# A nanobody against the UPF0250 protein IMCC3088_1564

An isoleucine ends the target sequence, placing a branched hydrocarbon side chain among the strands that form much of the binding site. The target is the UPF0250 protein IMCC3088_1564 from Pseudomonadota, and the binder is a 126-residue nanobody. Nothing here is measured: structures and outcomes alike are computed predictions.

Target: MSQPEPPKIEFPCDYPVKILGRQCDHFETTIFEIVETHAPGFDRAQISRKVSREGTFCSLTITITATGEPQLAAMHQALMDSGLVNMVI

Starting binder: QVQLVESGGGLVQAGGSLRLSCAASGRTSSIKAMGWFRQAQGKEREFVATILRILGATYYTNSVKGRFTISRDDATNTVYLQMNSLKPEDTAIYYCAALDRRDINKGFPGDEFSYWGQGTQVTVSS

In silico complex, binder last:
């Protein structure tokens, strides 16, 4: 099992998440539904979006209130399981 | 401020292995991810691999998948890049980089890394 170590993130905290995937008609709505499920009430006014020059990829930056590692792990897995996401940082 | 110190570079024959290390020190509490980039002569710096601090999730550029493994020792704030089955095209200066969650901007993931080491040369000969 991993050893928790200093320095550690103290929860709850504001936690920006950057989500990269292929742009498609339902990319954003699918991601927002997943994030809402795992971090209810995230501030939609703080979302930023960038699309690559060719329009192929979309990067969303979403700041959530992170409540702990179990929440972050579950959200990360759900995002990857969507089939739309290449990277979550 | 965060300092990153790489080590482990060198000259190796094709098919060989090297292990790069990167020790992070300073105010590291907000570091969210660490990773490796490389720059071959005459080319732009490119992403190689990253590991997330909390979840340990890893991501790799396609050309190194299956050959390179990134790992982290949380106790020492050190990340490693184990490079196996090295090819001449892996020759480059390898840079350690760190992503601080306080420096997040609105770009693509590769644009978010704000701390960089000095680089370590990896040369793979035929």
């Amino acid at each position: 099992m991993s050893q928790p170590e200093p320095p550690k993130i103290e929860f709850p905290c504001d936690y920006p998440v950057k989500i990269l995937g292929r742009q498609c008609d339902h990319f954003e709505t699918t991601i927002f539904e997943i994030v809402e499920t795992h971090a209810p009430g995230f501030d939609r006014a703080q979302i930023s979006r960038k699309v690559s020059r060719e329009g192929t990829f979309c990067s969303l930056t979403i700041t959530i209130t992170a409540t702990g590692e179990p929440q972050l792990a579950a959200m990360h897995q759900a995002l990857m399981d969507s089939g739309l996401v290449n990277m979550v940082i | 401020q965060v300092q990153l110190v790489e080590s482990g570079g060198g000259l190796v024959q094709a098919g060989g292995s090297l292990r790069l290390s990167c020790a992070a020190s300073g105010r590291t509490s907000s570091i969210k991810a660490m990773g490796w980039f490389r720059q071959a002569q005459g080319k732009e710096r490119e992403f190689v691999a990253t590991i997330l601090r909390i979840l340990g999730a890893t991501y790799y550029t396609n050309s190194v998948k299956g050959r390179f493994t990134i790992s982290r020792d949380d106790a020492t704030n050190t990340v490693y890049l184990q490079m196996n089955s090295l090819k001449p095209e892996d020759t480059a200066i390898y840079y350690c980089a760190a992503l601080d969650r306080r420096d997040i901007n609105k770009g693509f993931p590769g644009d978010e890394f704000s701390y960089w080491g000095q680089g370590t040369q990896v040369t793979v000969s035929s």

At the start, the binder's CDR1 loop meets target Tyr15 and Ile89, CDR2 lies against a helix, and CDR3 crosses the strands around target Lys18. Each chain is numbered sequentially, without an antibody scheme. Mutated residues are always the binder's, and the residues they touch are the target's. Each trial is compared with the working design, the best so far.

## Trial 1: K32F and F108S

Lys32 hydrogen-bonds to the target backbone at Pro16 and Ile89, while Phe108 covers a patch around Leu20 and Phe57. The variant is predicted to bind worse. The binder shifts, Phe32 lacks those bonds, and Ser108 leaves the patch bare. Either loss could be responsible.

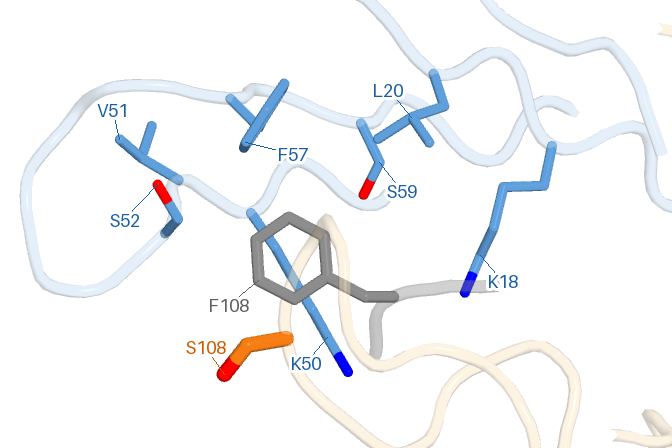
F108S near target Leu20 and Phe57, with the old side chain gray, the new one orange and target residues blue. Here and below, any dashes link polar atoms that lie close in one sampled model; the description keeps to bonds found in a majority of the models.

## Trial 2: K32I and L52D

Lys32 and Leu52 both rest against target Ile89. Were the binder to take on these mutations, the expected result would be a large loss of binding. No reliable arrangement of the complex emerges, so contacts cannot explain it, though a carboxylate beside Ile89 is plausibly costly.

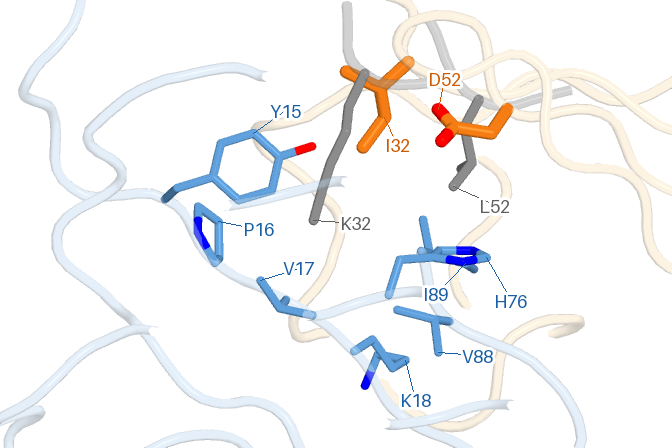
K32I and L52D with target Tyr15, His76 and Ile89.

## Trial 3: A57V and F108Y

Ala57 grazes target His76, and Phe108 occupies the Leu20 patch. What the pair produces is tighter predicted binding, and it enters the working design. Val57 meets His76 more fully, Tyr108 lies against target Ser52 and Arg53, and binder Ile104 gains a backbone hydrogen bond to Lys18. Neither mutation can be credited alone.

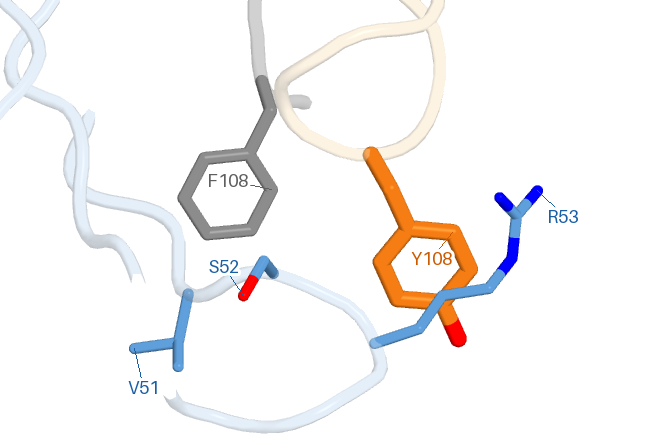
F108Y near target Ser52 and Arg53, with the old binder overlaid on the new pose.

## Trial 4: S29G, L52P and E112V

Ser29 has no lasting contact, Leu52 touches target Ile89, and Glu112 forms a salt bridge with Lys18. In silico, affinity declines sharply. Pro52 scarcely reaches Ile89, and Val112 touches Lys18 and Leu20 without pairing charges. Proline may also distort CDR2, where binder Tyr59 loses its hydrogen bond to His76.

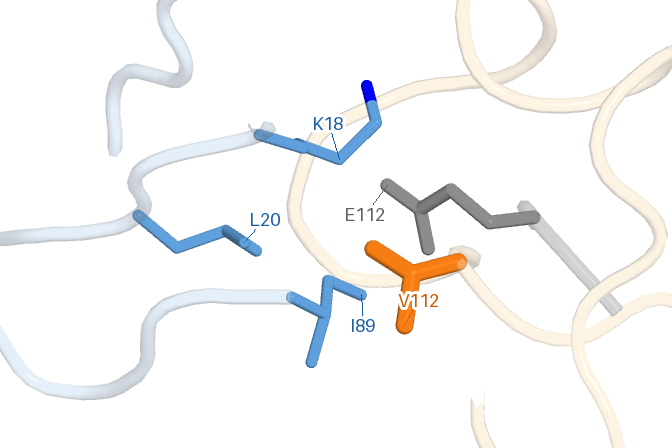
E112V with target Lys18, Leu20 and Ile89.

## Trial 5: N105G and P109L

Asn105 hydrogen-bonds to target Ser48 and Thr61, and Pro109 lies along Lys50 to Ser52. The computed outcome is a loss of binding. The binder shifts, leaving Gly105 with glancing contacts and Leu109 against Met87. Adding glycine while removing proline may loosen CDR3.

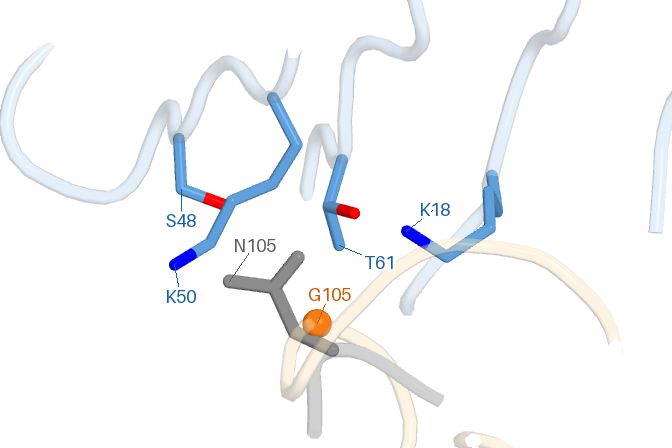
N105G with target Ser48, Lys50 and Thr61.

## Trial 6: K32H, N105D and Y108F

Lys32 hydrogen-bonds to target Tyr15, Asn105 bonds to Ser48 and Thr61, and Tyr108 touches Ser52 and Arg53. The variant is predicted to bind about as well and is not kept. His32 stays against Tyr15 and Ile89, Asp105 adds a salt bridge to Lys50, and Phe108 returns to Leu20. Binder Gly107 and Pro109 lose hold of Lys50, perhaps offsetting these gains.

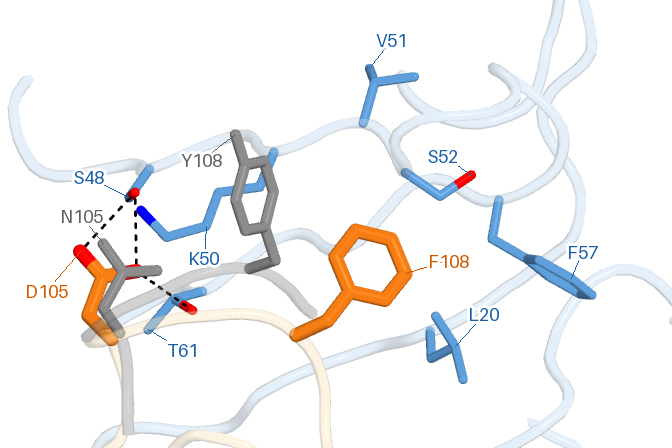
Y108F and N105D with target Leu20, Lys50 and Phe57.

## Trial 7: R101K, G107A and Y108V

Arg101 brushes target Pro16, the Gly107 backbone bonds to Lys50, and Tyr108 meets Ser52 and Arg53. Adopting these mutations would be expected to weaken binding. Lys101 changes little, Ala107 bonds to Lys18 instead, and Val108 loses steady contact, probably because it lacks the ring's reach. Binder Glu112 also loses its salt bridge.

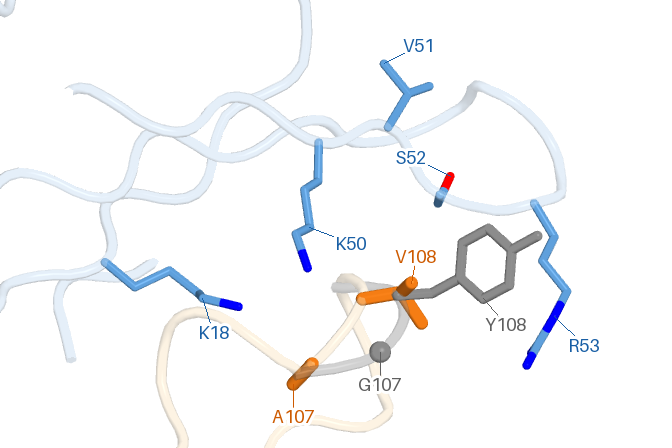
Y108V and G107A with target Lys18, Lys50 and Ser52.

## Trial 8: L52I and I104Y

Leu52 touches target Ile89, while Ile104 rests on Pro16 and Lys18. The pair produces much weaker predicted binding. Ile52 retains Ile89 and Tyr104 reaches Thr61, but the binder shifts, and positions 104 and 105 lose their backbone bonds to Lys18 and Lys50. The larger ring may push CDR3 out of register.

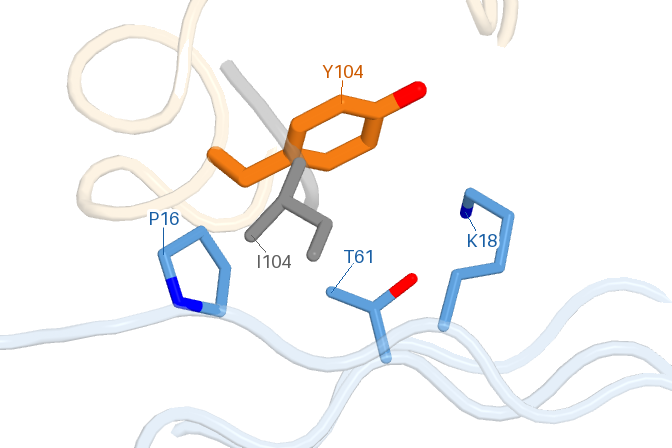
I104Y near target Pro16, Lys18 and Thr61, with the old binder overlaid on the new pose.

## Trial 9: L55S, Y59S and R101K

Leu55 lies on target Leu72, Ala73 and His76, Tyr59 hydrogen-bonds to His76 and the Val88 backbone, and Arg101 brushes Pro16. Modelled affinity declines relative to the working design. Ser55 only skims the helix, Ser59 retains just Met80, and Lys101 has no steady partner. The serines probably cover too little hydrophobic surface.

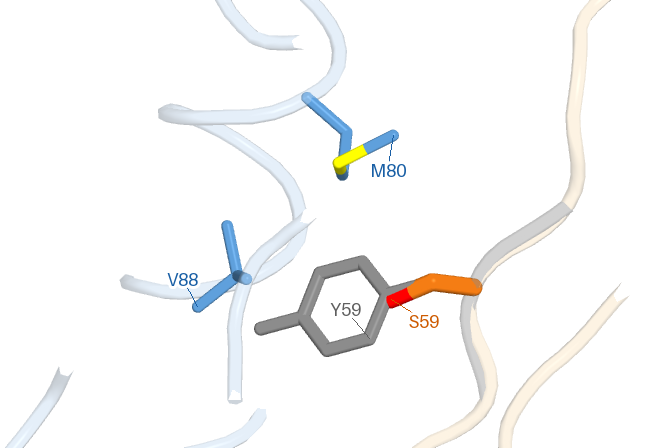
Y59S near target Met80 and Val88, with the old binder overlaid on the new pose.

## Trial 10: T28I, R101A and G107L

Thr28 has no stable contact, Arg101 grazes target Pro16, and Gly107 bonds to Lys50. The predicted outcome is a loss of binding. Ile28 and Ala101 do not engage, the Leu107 backbone bonds to Lys18, and binder Asn105 loses its bonds to Ser48 and Thr61. Bulk at 107 may reshape the loop unfavorably.

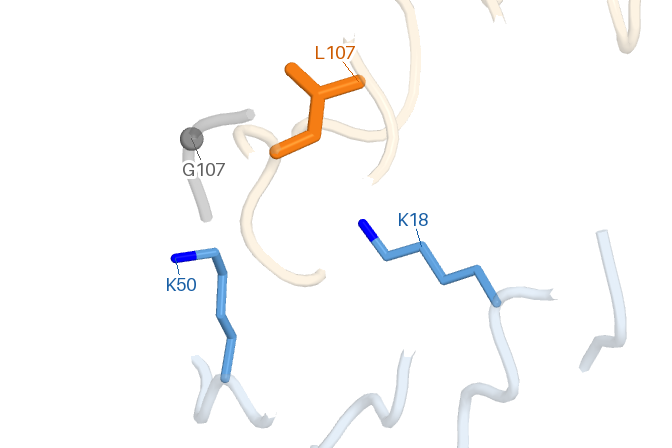
G107L with target Lys18 and Lys50.

## Trial 11: K32G, L55S and Y59F

Lys32 holds target Tyr15 and Ile89, Leu55 lies on the helix, and Tyr59 bonds to His76 and Val88. The variant is predicted to bind far worse. In a shifted pose, Gly32 disengages and Phe59 keeps its packing but neither hydrogen bond. A new bond from Ser55 to His76 apparently cannot compensate.

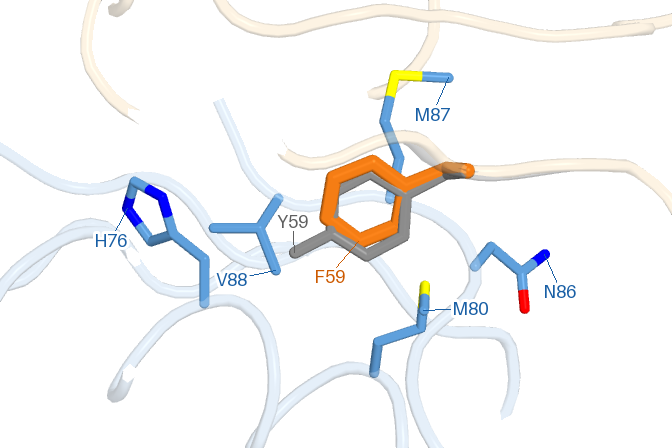
Y59F near target His76, Met80 and Val88, with the old binder overlaid on the new pose.

## Trial 12: L52F and Y108S

Leu52 meets target Ile89, and Tyr108 meets Ser52 and Arg53. Were the binder to take on both mutations, a large loss of binding would be expected. Ser108 disengages. Phe52 still touches Ile89, but binder Ile54 and Leu55 lose Glu69 and His76, suggesting that the ring crowds CDR2.

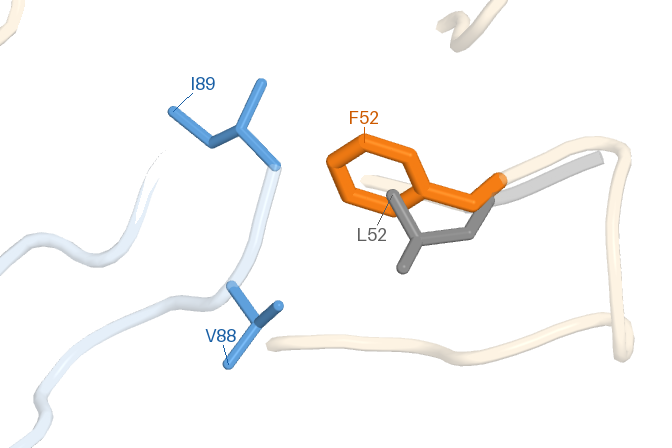
L52F with target Val88 and Ile89.

## Trial 13: K32H, P109L and E112A

Lys32 contacts target Tyr15 and Ile89, Pro109 lies along Lys50 to Ser52, and Glu112 pairs with Lys18. What these mutations produce is tighter predicted binding, and all are carried forward.

His32 preserves the packing, Leu109 reaches Leu20, and Ala112 gives up the salt bridge. The backbones of binder Gly107 and Tyr108 now bond to Lys18, and the tyrosine covers the Leu20 patch. This reseating of CDR3 may outweigh the lost charge pair. K32H and P109L brought no gain in earlier combinations, so context appears to matter.

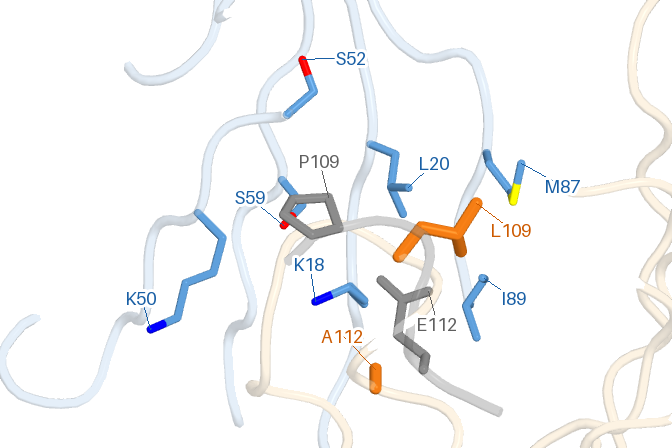
P109L and E112A with target Lys18, Leu20 and Lys50.

## Trial 14: S30G, L52I and N105G

Ser30 has no steady partner, Leu52 now touches target His76 and Ile89, and Asn105 only rests on Thr61. In silico, affinity is on par with the working design, which stays. Gly30 remains free, Ile52 keeps Ile89, and the Gly105 backbone bonds to Ser48. The asparagine, already without its hydrogen bonds, seems dispensable.

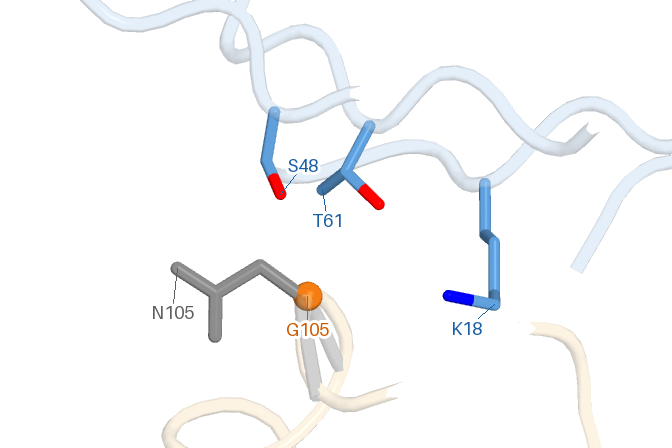
N105G with target Lys18, Ser48 and Thr61.

## Trial 15: H32Y, Y108F and A112E

His32 touches target Tyr15 and Ile89, Tyr108 covers the Leu20 patch, and Ala112 grazes Lys18. The computed outcome is a large loss of binding. Glu112 restores the salt bridge, but Tyr32 leaves Ile89, Phe108 lacks the backbone bond to Lys18, and binder Leu109 leaves Leu20. The charge pair may compete with the reseated loop.

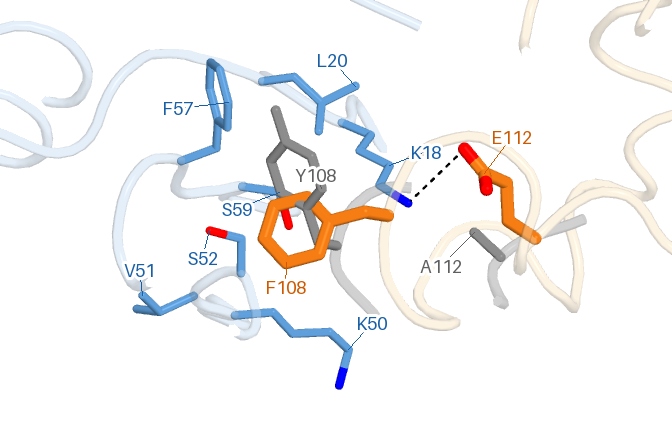
Y108F and A112E with target Lys18, Leu20 and Phe57.

## Trial 16: R102K and N105G

Arg102 makes no lasting contact, and Asn105 touches target Thr61. The variant is predicted to bind about as well and is set aside. Lys102 stays free and Gly105 again bonds to Ser48, suggesting that neither original side chain contributes much here.

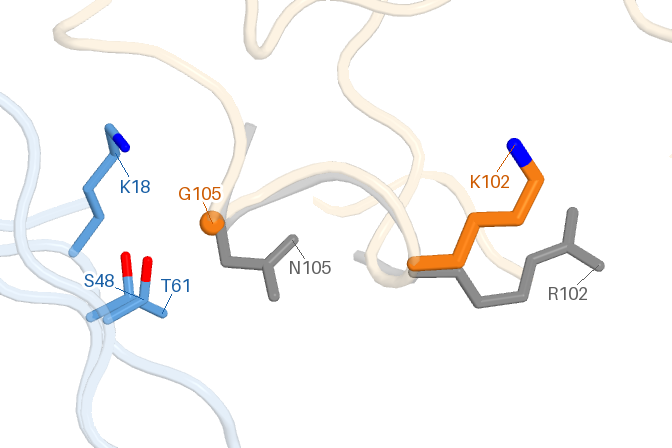
N105G and R102K with target Lys18, Ser48 and Thr61.

## Trial 17: L109M and A112G

Leu109 sits on target Leu20, and Ala112 brushes Lys18. Taking on this pair would lower predicted affinity. Met109 extends to Met87 and Ile89, yet Gly112 loses contact and binder Tyr108 loses its bond to Lys18. Added flexibility may cost more than the wider packing returns.

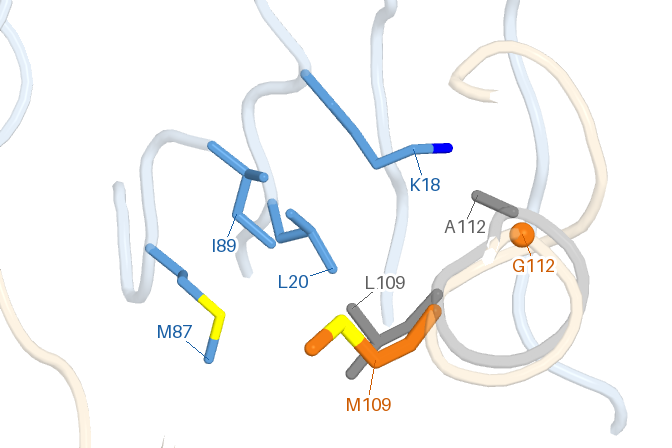
L109M and A112G with target Lys18, Leu20 and Met87.

## Trial 18: L52D, R101L and G107H

Leu52 touches target His76 and Ile89, Arg101 bonds to the Asp14 backbone, and Gly107 bonds to Lys18. The combination produces far weaker predicted binding. His107 keeps its backbone bond, Leu101 retains only Pro16, and Asp52 disengages. As in trial 2, a charge probably suits this hydrophobic spot poorly.

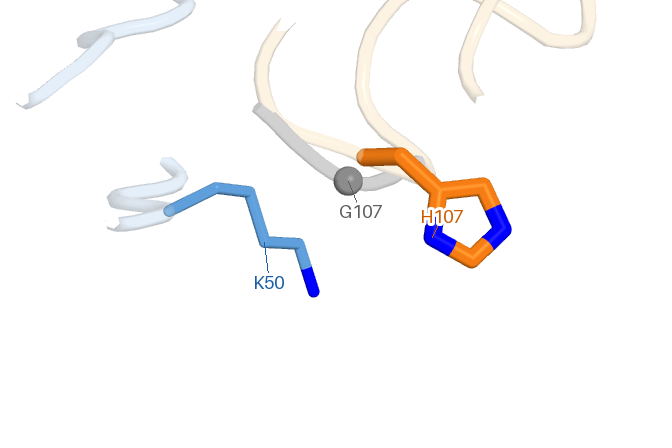
G107H with target Lys50.

## The resulting design

The best design comes from trial 13. It carries K32H, A57V, F108Y, P109L and E112A, has a confidently modelled interface, and is predicted to bind far better than the start.

Final binder: QVQLVESGGGLVQAGGSLRLSCAASGRTSSIHAMGWFRQAQGKEREFVATILRILGVTYYTNSVKGRFTISRDDATNTVYLQMNSLKPEDTAIYYCAALDRRDINKGYLGDAFSYWGQGTQVTVSS

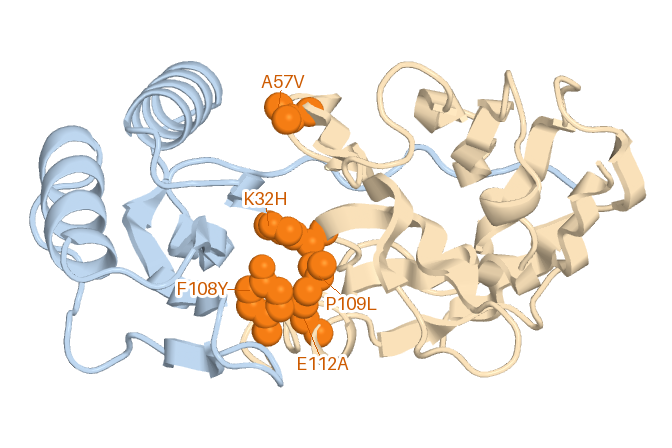
The final complex, with the target pale blue, the binder pale orange and the changed side chains as orange spheres.

## What this target wants

Because mutations always come in groups, preferences at single positions are inferences. Around target Ile89, the predictions favor a medium aliphatic residue at binder position 52, with histidine or lysine at 32 also reaching Tyr15. Along the target helix, they favor leucine at 55 and tyrosine at 59, whose hydroxyl can bond to the Val88 backbone.

In CDR3, they favor isoleucine at 104, glycine at 107 and an aromatic ring at 108. In the best arrangement, all three offer their backbones to target Lys18, with leucine at 109 on target Leu20 and alanine at 112.

The predictions disfavor aspartate, proline or phenylalanine at 52, small side chains at 55, 59 and 108, and added bulk at 104 or 107. An extra salt bridge or broader packing does not ensure better predicted binding when backbone hydrogen bonds are lost in exchange.